Designing a minibinder for calmodulin

The target is calmodulin: MADTLSEEQISEFKEAFSLFDKDGDGTITTKELGTVMRSLGQNPTEAELQDMINEVDADGNGTIDFPEFLTMMARKMRDTDSEEEIKEAFKVFDRDNNGFISAAELRHVMTNLGEKLGEKEVDEMIREADIDGDGQINYEEFVKMMLAK

The starting minibinder: PLPRYDTREEQIVALVQFYGLRFFFYRELRRGNRAAVRAYFERALVVVVRSGNPRPRAYHREMRRDYRRFLAQ

Here is the predicted structure of the unmutated complex.
Amino acid sequence: MADTLSEEQISEFKEAFSLFDKDGDGTITTKELGTVMRSLGQNPTEAELQDMINEVDADGNGTIDFPEFLTMMARKMRDTDSEEEIKEAFKVFDRDNNGFISAAELRHVMTNLGEKLGEKEVDEMIREADIDGDGQINYEEFVKMMLAK
Amino acid sequence: PLPRYDTREEQIVALVQFYGLRFFFYRELRRGNRAAVRAYFERALVVVVRSGNPRPRAYHREMRRDYRRFLAQ
């Protein structure tokens, strides 16, 4: 779980945590979580903060101790630029849980909501990703393609 | 004021779209197409701002560095 954290990172996190532990009781409030993370150079969203709080503050006491903070930071650091984060995103669309997404589903995801890709752009991506031409895309390999420069 | 991607489904879609835009950014960078490079960079930035979630911060910083280097040519 925390094998990506160095001793230097843990020390840095302890210093930041301690600045907001003004009572010296070993905890910070959930309201302070975002501020502590920003002092460490992170920029969590409100939704991300709420997800993190819900996972570690199961008893609902509104406070976070240092071991819980470390767990949150280790998860956050693991999530950075992670191939597995993208794979998990594609699993949402893999209803058969077989490791593939249809070309039609990929097109829908890429052309729906937000900063849509155009039809020609999606066609080029699908052509490059669908090596066999069977309309099924191995999204592990697709993710590796998208992460390459 | 850009609307935020607030639901988990929206954030997942935004993440996939960011990496798609990054893919084309680097393809056009290799092609030397200045207008397309700028367009994909700006669109990727919009996704980062609206989502706040994808941890593409290092990827976005890398894209900005590569974009500046490309413009200096």

All structures and binding effects described here are computed predictions, and it would take experiments to confirm them.

Trial 1. L15S+Y40F changed the binder's Leu15, which lay against the target's Glu85, and Tyr40, which hydrogen-bonded to the target's Glu121. Predicted affinity held steady, and the starting design remained the reference. Ser15 made no lasting contact, while Phe40 stayed against Glu121 without the hydroxyl needed for the bond. Neither lost interaction appeared essential.

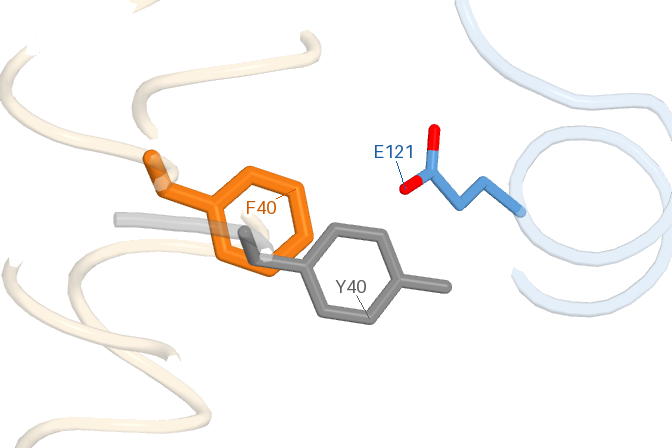
Y40F beside the target's Glu121, with the old side chain gray, the new one orange and target residues blue. Here and below, any dashes link polar atoms that lie close in one sampled model; a bond that most other predictions lack is treated as absent in the text.

Trial 2. Q11E+R27Y+R30Y altered the binder's first helix. Gln11 had no regular partner, Arg27 formed a salt bridge with the target's Glu124, and Arg30 hydrogen-bonded to the backbone of the target's Lys149. Predicted affinity fell, and the variant could not be placed reliably. Removing positive charges and adding a negative one may have suited this acidic target poorly.

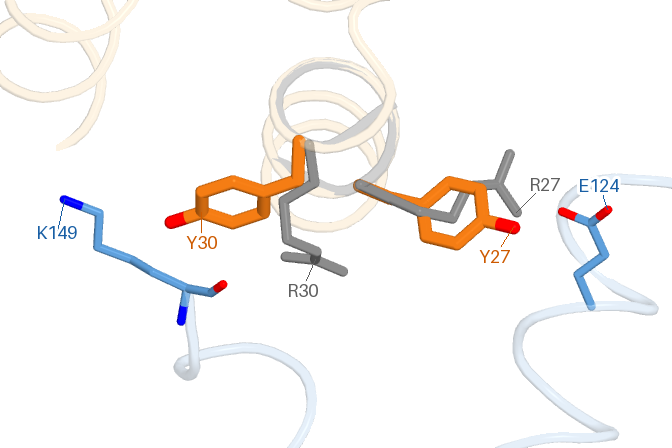
R27Y and R30Y, overlaid on the earlier pose, with the target's Glu124 and Lys149.

Trial 3. In L15Q+V46I+E62A, the binder gave up Leu15, Val46 and Glu62, which met the target's Glu85, Glu115 and Lys149 respectively, the last through a salt bridge. Predicted affinity was about the same, so the reference stood. Gln15 only grazed Glu85 and Ala89 on the target, Ile46 kept the Glu115 contact, and Ala62 had no partner. The salt bridge seemed dispensable, as exposed ones often are.

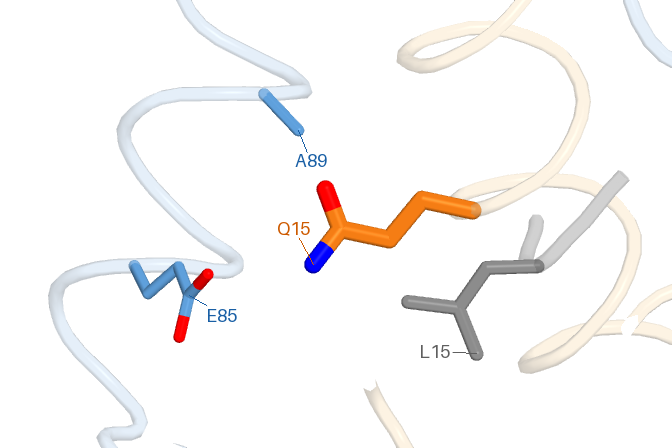
L15Q near the target's Glu85 and Ala89.

Trial 4. Y19H+G20A+F23Y reworked the middle of the binder's first helix. Tyr19 had rested on the target's Ile86, Met146 and Leu147, and Phe23 on its Met125, Glu128 and Met145, while Gly20 hardly reached the surface. Predicted affinity rose, making this the new reference. His19 kept Ile86 and Met146 and hydrogen-bonded to the target's Asp81. Ala20 settled against the target's Leu117 and Met125, and Tyr23 kept its methionine contacts while hydrogen-bonding to Glu128. Alanine probably filled a small gap and steadied the helix, and the new rings suited a boundary between greasy and acidic surface, though their separate contributions are unknown.

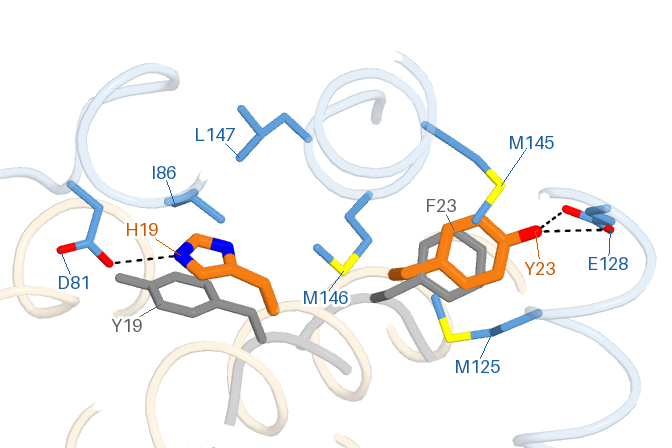
Y19H and F23Y among the target's Asp81, Ile86, Met125, Glu128, Met145 and Met146.

Trial 5. Y5R+L21N+R43Y replaced the binder's Tyr5, which touched the target's Leu113, and Leu21, which brushed its Glu115 and Leu117. It also replaced Arg43, which bonded to the target's Lys116 backbone and paired with its Glu121. Predicted affinity fell sharply, with no dependable model of the complex. Losing the arginine's interactions is one plausible cause, and asparagine, a poor helix former, is another.

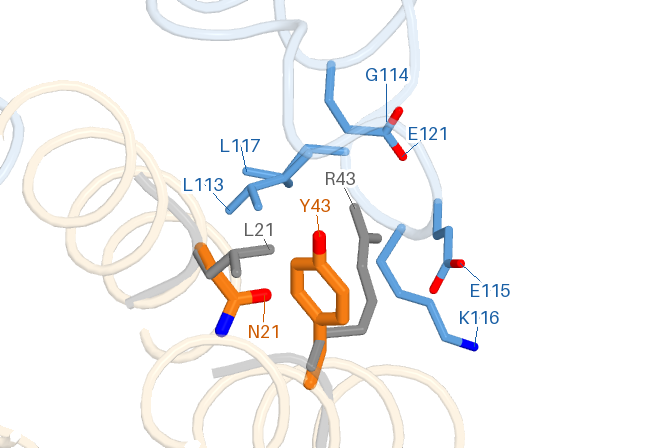
R43Y and L21N by the target's Glu115, Lys116, Leu117 and Glu121.

Trial 6. E10V+I12M involved the binder's Glu10, next to the target's Leu113, and Ile12, which sat on its Ala89 and Phe93. There was no real change in predicted affinity, and the reference was kept. The binder shifted, leaving Val10 without a steady contact and Met12 on the target's Ala89 and Val92. The binder's Val13 picked up Phe93, perhaps making up for what position 12 had lost.

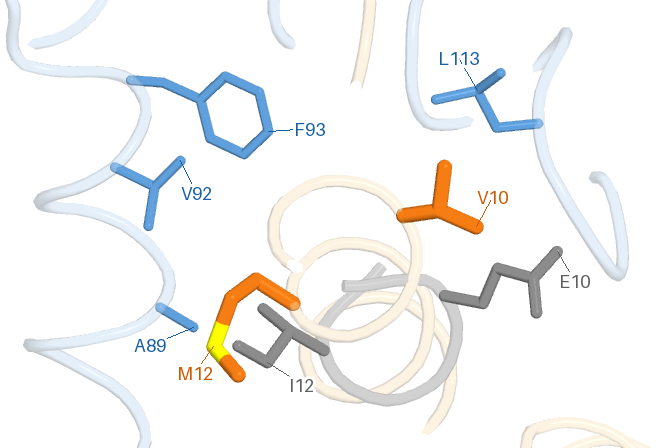
I12M and E10V with the target's Ala89, Val92, Phe93 and Leu113.

Trial 7. A14I+Q17S+R43E changed the binder's Ala14, only just in reach of the target's Leu113, along with Gln17 and Arg43. Gln17 hydrogen-bonded to the target's Val109 backbone and lay against its Met110, and Arg43 held Lys116 and Glu121. The result was a fall in predicted affinity. In a shifted pose, Ile14 found no partner, Ser17 touched Leu113 and Glu43 touched Lys116, with the old polar bonds gone. Serine was probably too short to replace glutamine, and glutamate could not pair with Glu121.

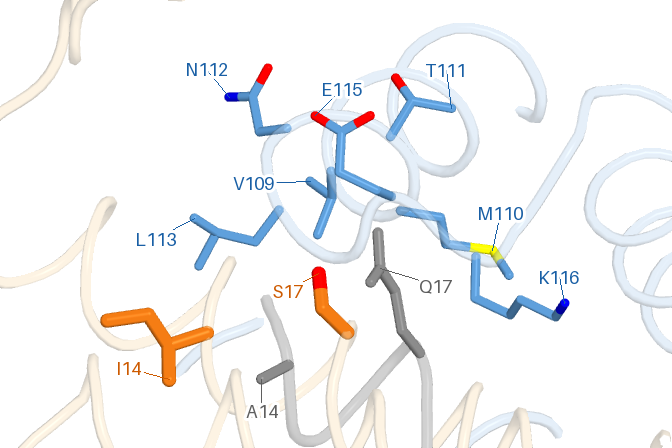
Q17S and A14I along the target's stretch from Val109 to Lys116.

Trial 8. Q17L+Y23R swapped the binder's backbone-bonding Gln17 for leucine, and put arginine in place of Tyr23, which met the target's Met125, Met145 and Glu128. Predicted affinity fell. The binder moved, and Leu17 nestled among the target's Met110, Leu113 and Glu115 to Leu117 without hydrogen-bonding. Arg23 formed a salt bridge with Glu128 and bonded to the Met145 backbone, but left Met125. The new contacts apparently did not make up for the lost amide, the lost ring, or both.

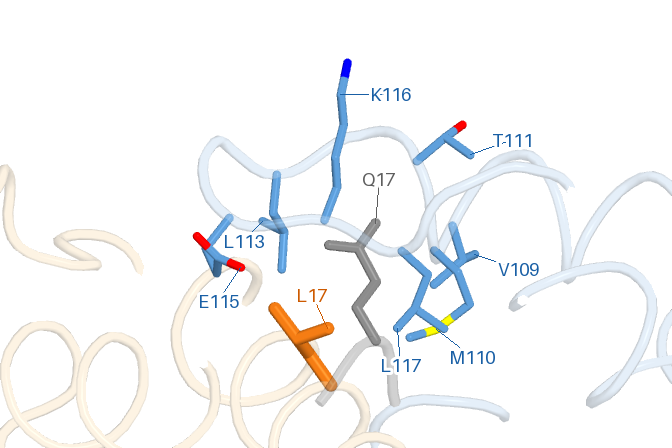
Q17L among the target's Val109, Met110, Leu113, Glu115 and Leu117.

Trial 9. E10D+Q17M+F24L changed the binder's Glu10 beside the target's Leu113, Gln17 at its Val109 backbone, and Phe24, which covered its Leu117, Glu121 and Met125. Predicted affinity dropped below the reference. With the pose altered, Asp10 lost Leu113, Met17 lay against the target's Met110 and Leu117, and Leu24 kept Leu117 and Met125. Methionine has glutamine's reach but no amide, so the missing backbone bond was again a likely contributor.

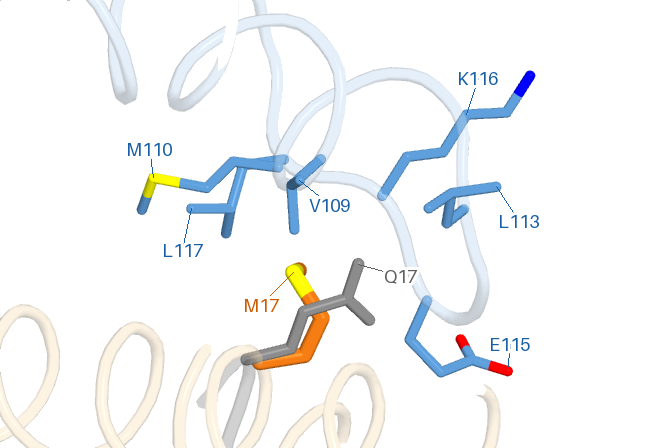
Q17M near the target's Val109, Met110 and Leu117, with the old binder overlaid on the new pose.

Trial 10. Q17L+F24R removed the binder's Gln17 amide from the target's Val109 backbone and its Phe24 ring from Leu117, Glu121 and Met125. Predicted affinity fell steeply, and no trustworthy pose emerged. Leu17 had already featured in a fall, but without reliable contacts the roles of the two mutations could not be separated.

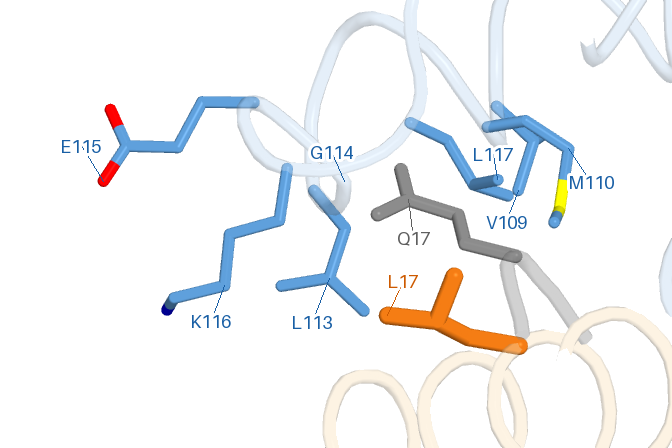
Q17L beside the target's Val109, Met110 and the Leu113 to Leu117 loop.

Trial 11. N53K+E62Y replaced the binder's loop residue Asn53, which touched the target's Glu48, and Glu62, the salt-bridge partner of its Lys149. Predicted affinity went down. Lys53 made no stable contact, Tyr62 leaned on the target's Arg78, and the binder shifted. Since the bridge had been lost harmlessly in trial 3, the bulky tyrosine or the loop change seems the likelier cause.

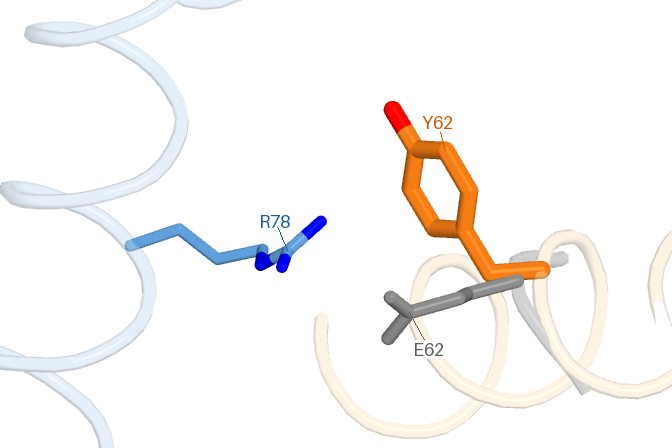
E62Y with the target's Arg78, the old binder overlaid on the new pose.

Trial 12. F24R+P56E+Y59H changed the binder's Phe24, over the target's Leu117, Glu121 and Met125, and two residues in the third helix. Pro56 skimmed the target's Asp81, and Tyr59 rested on its Asp81 and Leu147. Predicted affinity rose sharply, and this became the reference. In a new pose, Arg24 stayed against Glu121 and Met125 and added a salt bridge to the target's Glu124. His59 met the target's Arg78 and hydrogen-bonded to its Ser82, while Glu56 had no steady partner. The binder's Arg27 also gained a bridge to the target's Glu128, although His19 lost its Asp81 bond. Arginine plausibly suited position 24 because its stem can cover methionine while its tip reaches acids. Yet F24R had accompanied a steep fall in trial 10, so any benefit probably depended on keeping Gln17 or on the other mutations here.

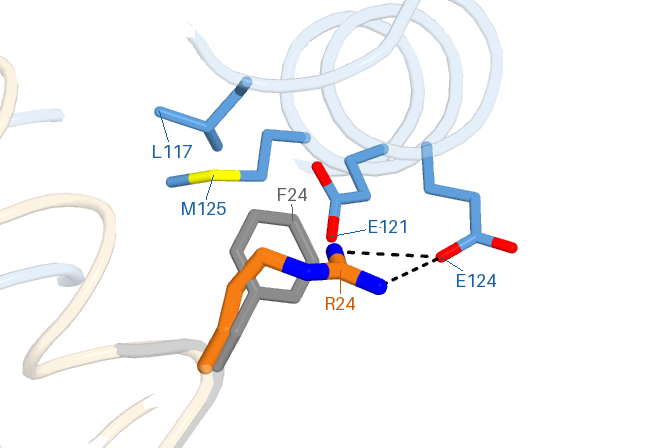
F24R with the target's Leu117, Glu121, Glu124 and Met125, the old binder overlaid on the new pose.

Trial 13. H19R+H59R put arginines in place of the binder's His19, on the target's Ile86 and Met146, and His59, at its Arg78 and Ser82. A large fall in predicted affinity followed, and the binding mode was left uncertain. Arg19 may have brought charge into a greasy spot, or Arg59 may have been repelled by Arg78.

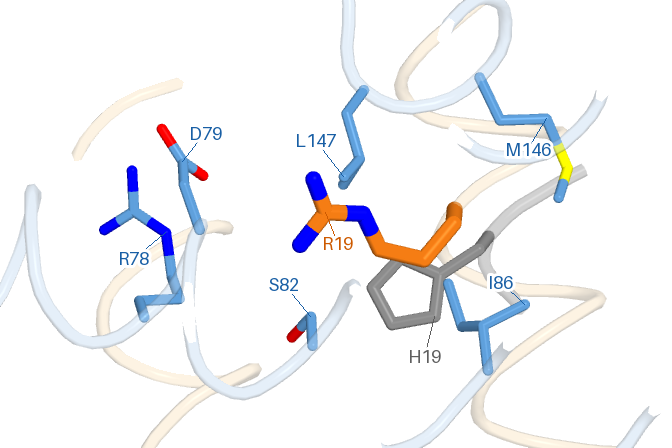
H19R near the target's Arg78, Ser82, Ile86 and Met146.

Trial 14. V47I+A58S enlarged the binder's Val47, which touched the target's Glu115, and added a hydroxyl to Ala58, at the fringe of its Arg78. Predicted affinity rose, and the variant took over as the reference. Ile47 stayed on Glu115, while Ser58 hydrogen-bonded to Arg78 through both backbone and side chain. The binder's Gln17 also gained bonds to the backbone of the target's Leu113 and Glu115. The serine's bonds offer a plausible explanation, but it was not tested alone.

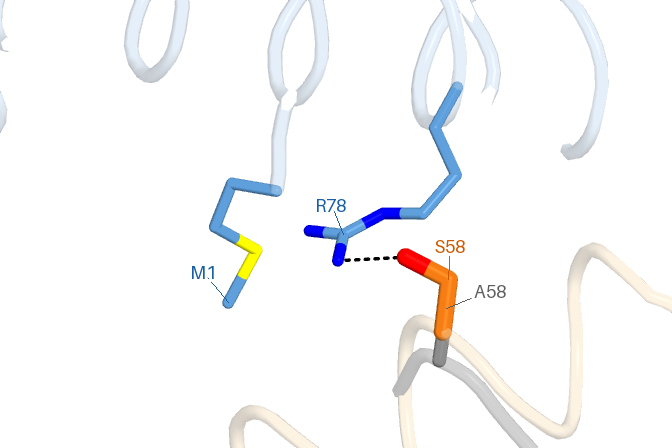
A58S with the target's Arg78 and Met1.

Trial 15. E9L+V13I+R30E altered the binder's Glu9, against the target's Leu113, Val13, against its Val109 and Leu113, and Arg30, bonded to its Lys149 backbone. Predicted affinity fell a long way, and the complex could not be modelled with confidence. Glutamate cannot donate Arg30's hydrogen bond, and isoleucine may have crowded position 13, but the cause remained unresolved.

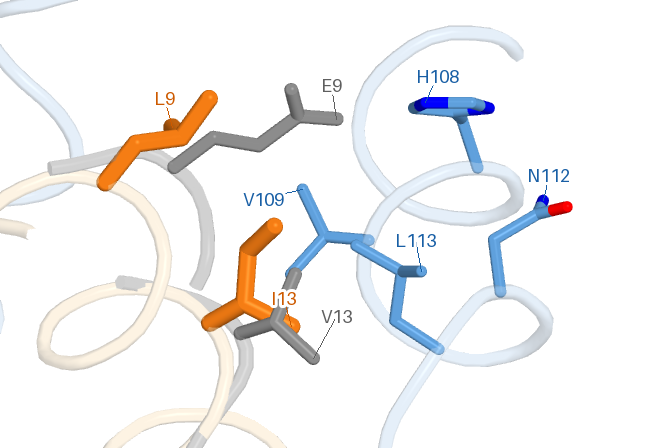
V13I and E9L, overlaid on the earlier pose, with the target's His108, Val109, Asn112 and Leu113.

Trial 16. I12M+A20Q+R24E changed the binder's Ile12, on the target's Ala89, Val92 and Phe93, Ala20, on its Leu117 and Met125, and Arg24, now bridging its Glu121 and Glu124. Predicted affinity fell heavily. The binder shifted, Met12 lost Phe93, Gln20 kept only Met125, and Glu24 scarcely reached Glu124. The binder's Gln17 also lost its bonds to the target's Val109 and Asn112. I12M had been tolerated in trial 6, which points toward charge repulsion at position 24 or crowding at position 20.

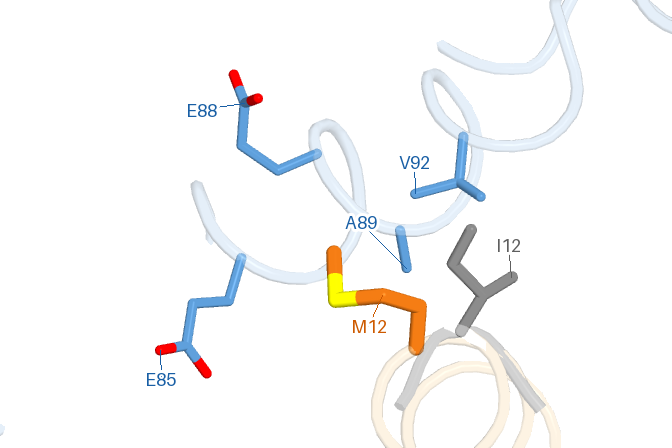
I12M near the target's Glu85, Glu88, Ala89 and Val92, with the old binder overlaid on the new pose.

Trial 17. I12V+R43H shortened the binder's Ile12, on the target's Ala89, Val92 and Phe93, and Arg43, bonded to its Lys116 backbone and Glu121. The fall in predicted affinity was large. Val12 no longer reached Val92, and His43 only brushed the target's Glu115 and Lys116. Histidine probably lacked the length and charge for arginine's job, though the smaller valine may also have contributed.

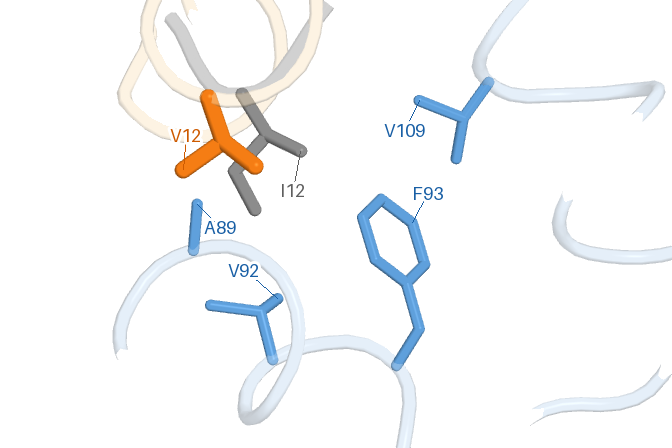
I12V with the target's Ala89, Val92, Phe93 and Val109.

The best design was the one from trial 14, carrying Y19H+G20A+F23Y+F24R+P56E+V47I+A58S+Y59H. Its predicted affinity was far above that of the start, and its interface was modelled with confidence.

Its sequence: PLPRYDTREEQIVALVQFHALRYRFYRELRRGNRAAVRAYFERALVIVVRSGNPRERSHHREMRRDYRRFLAQ

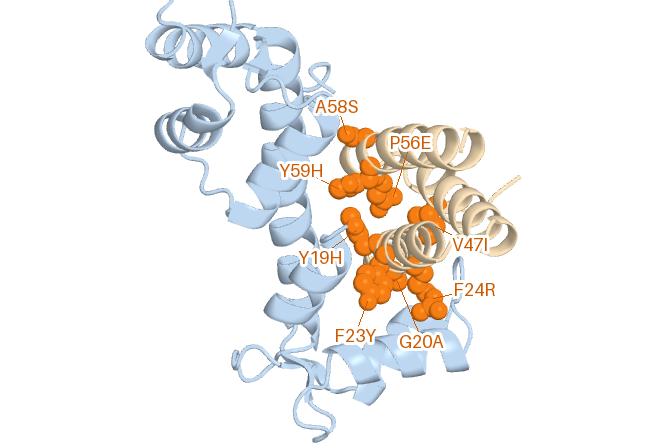
The final complex, with calmodulin pale blue, the binder pale orange and the mutated side chains as orange spheres.

For this target, the predictions favor a first helix that lays nonpolar side chains into calmodulin's hydrophobic surface. On the binder, that means Ile12 at the target's Ala89, Val92 and Phe93, Val13 and Val16 around its Val109, and a small Ala20 at its Leu117 and Met125. Rings with polar groups, His19 and Tyr23, suit the edges of this surface. Position 17 favors glutamine, whose amide bonds to the target's backbone from Val109 to Glu115. Every variant that replaced it lost predicted affinity, although each carried other mutations too.

Around that core, the predictions favor arginines at binder positions 24, 27 and 43, facing the target's Glu121, Glu124 and Glu128, and at 30, beside its Lys149 backbone. In the third helix they favor the compact, polar Ser58 and His59 near the target's Arg78 and Ser82. Binder positions 15, 40 and 46 appear more forgiving. They argue against acids facing the glutamate cluster, against replacing Gln17 or Arg43, and against adding arginines indiscriminately, as at 19 and 59 together, simply because calmodulin is acidic.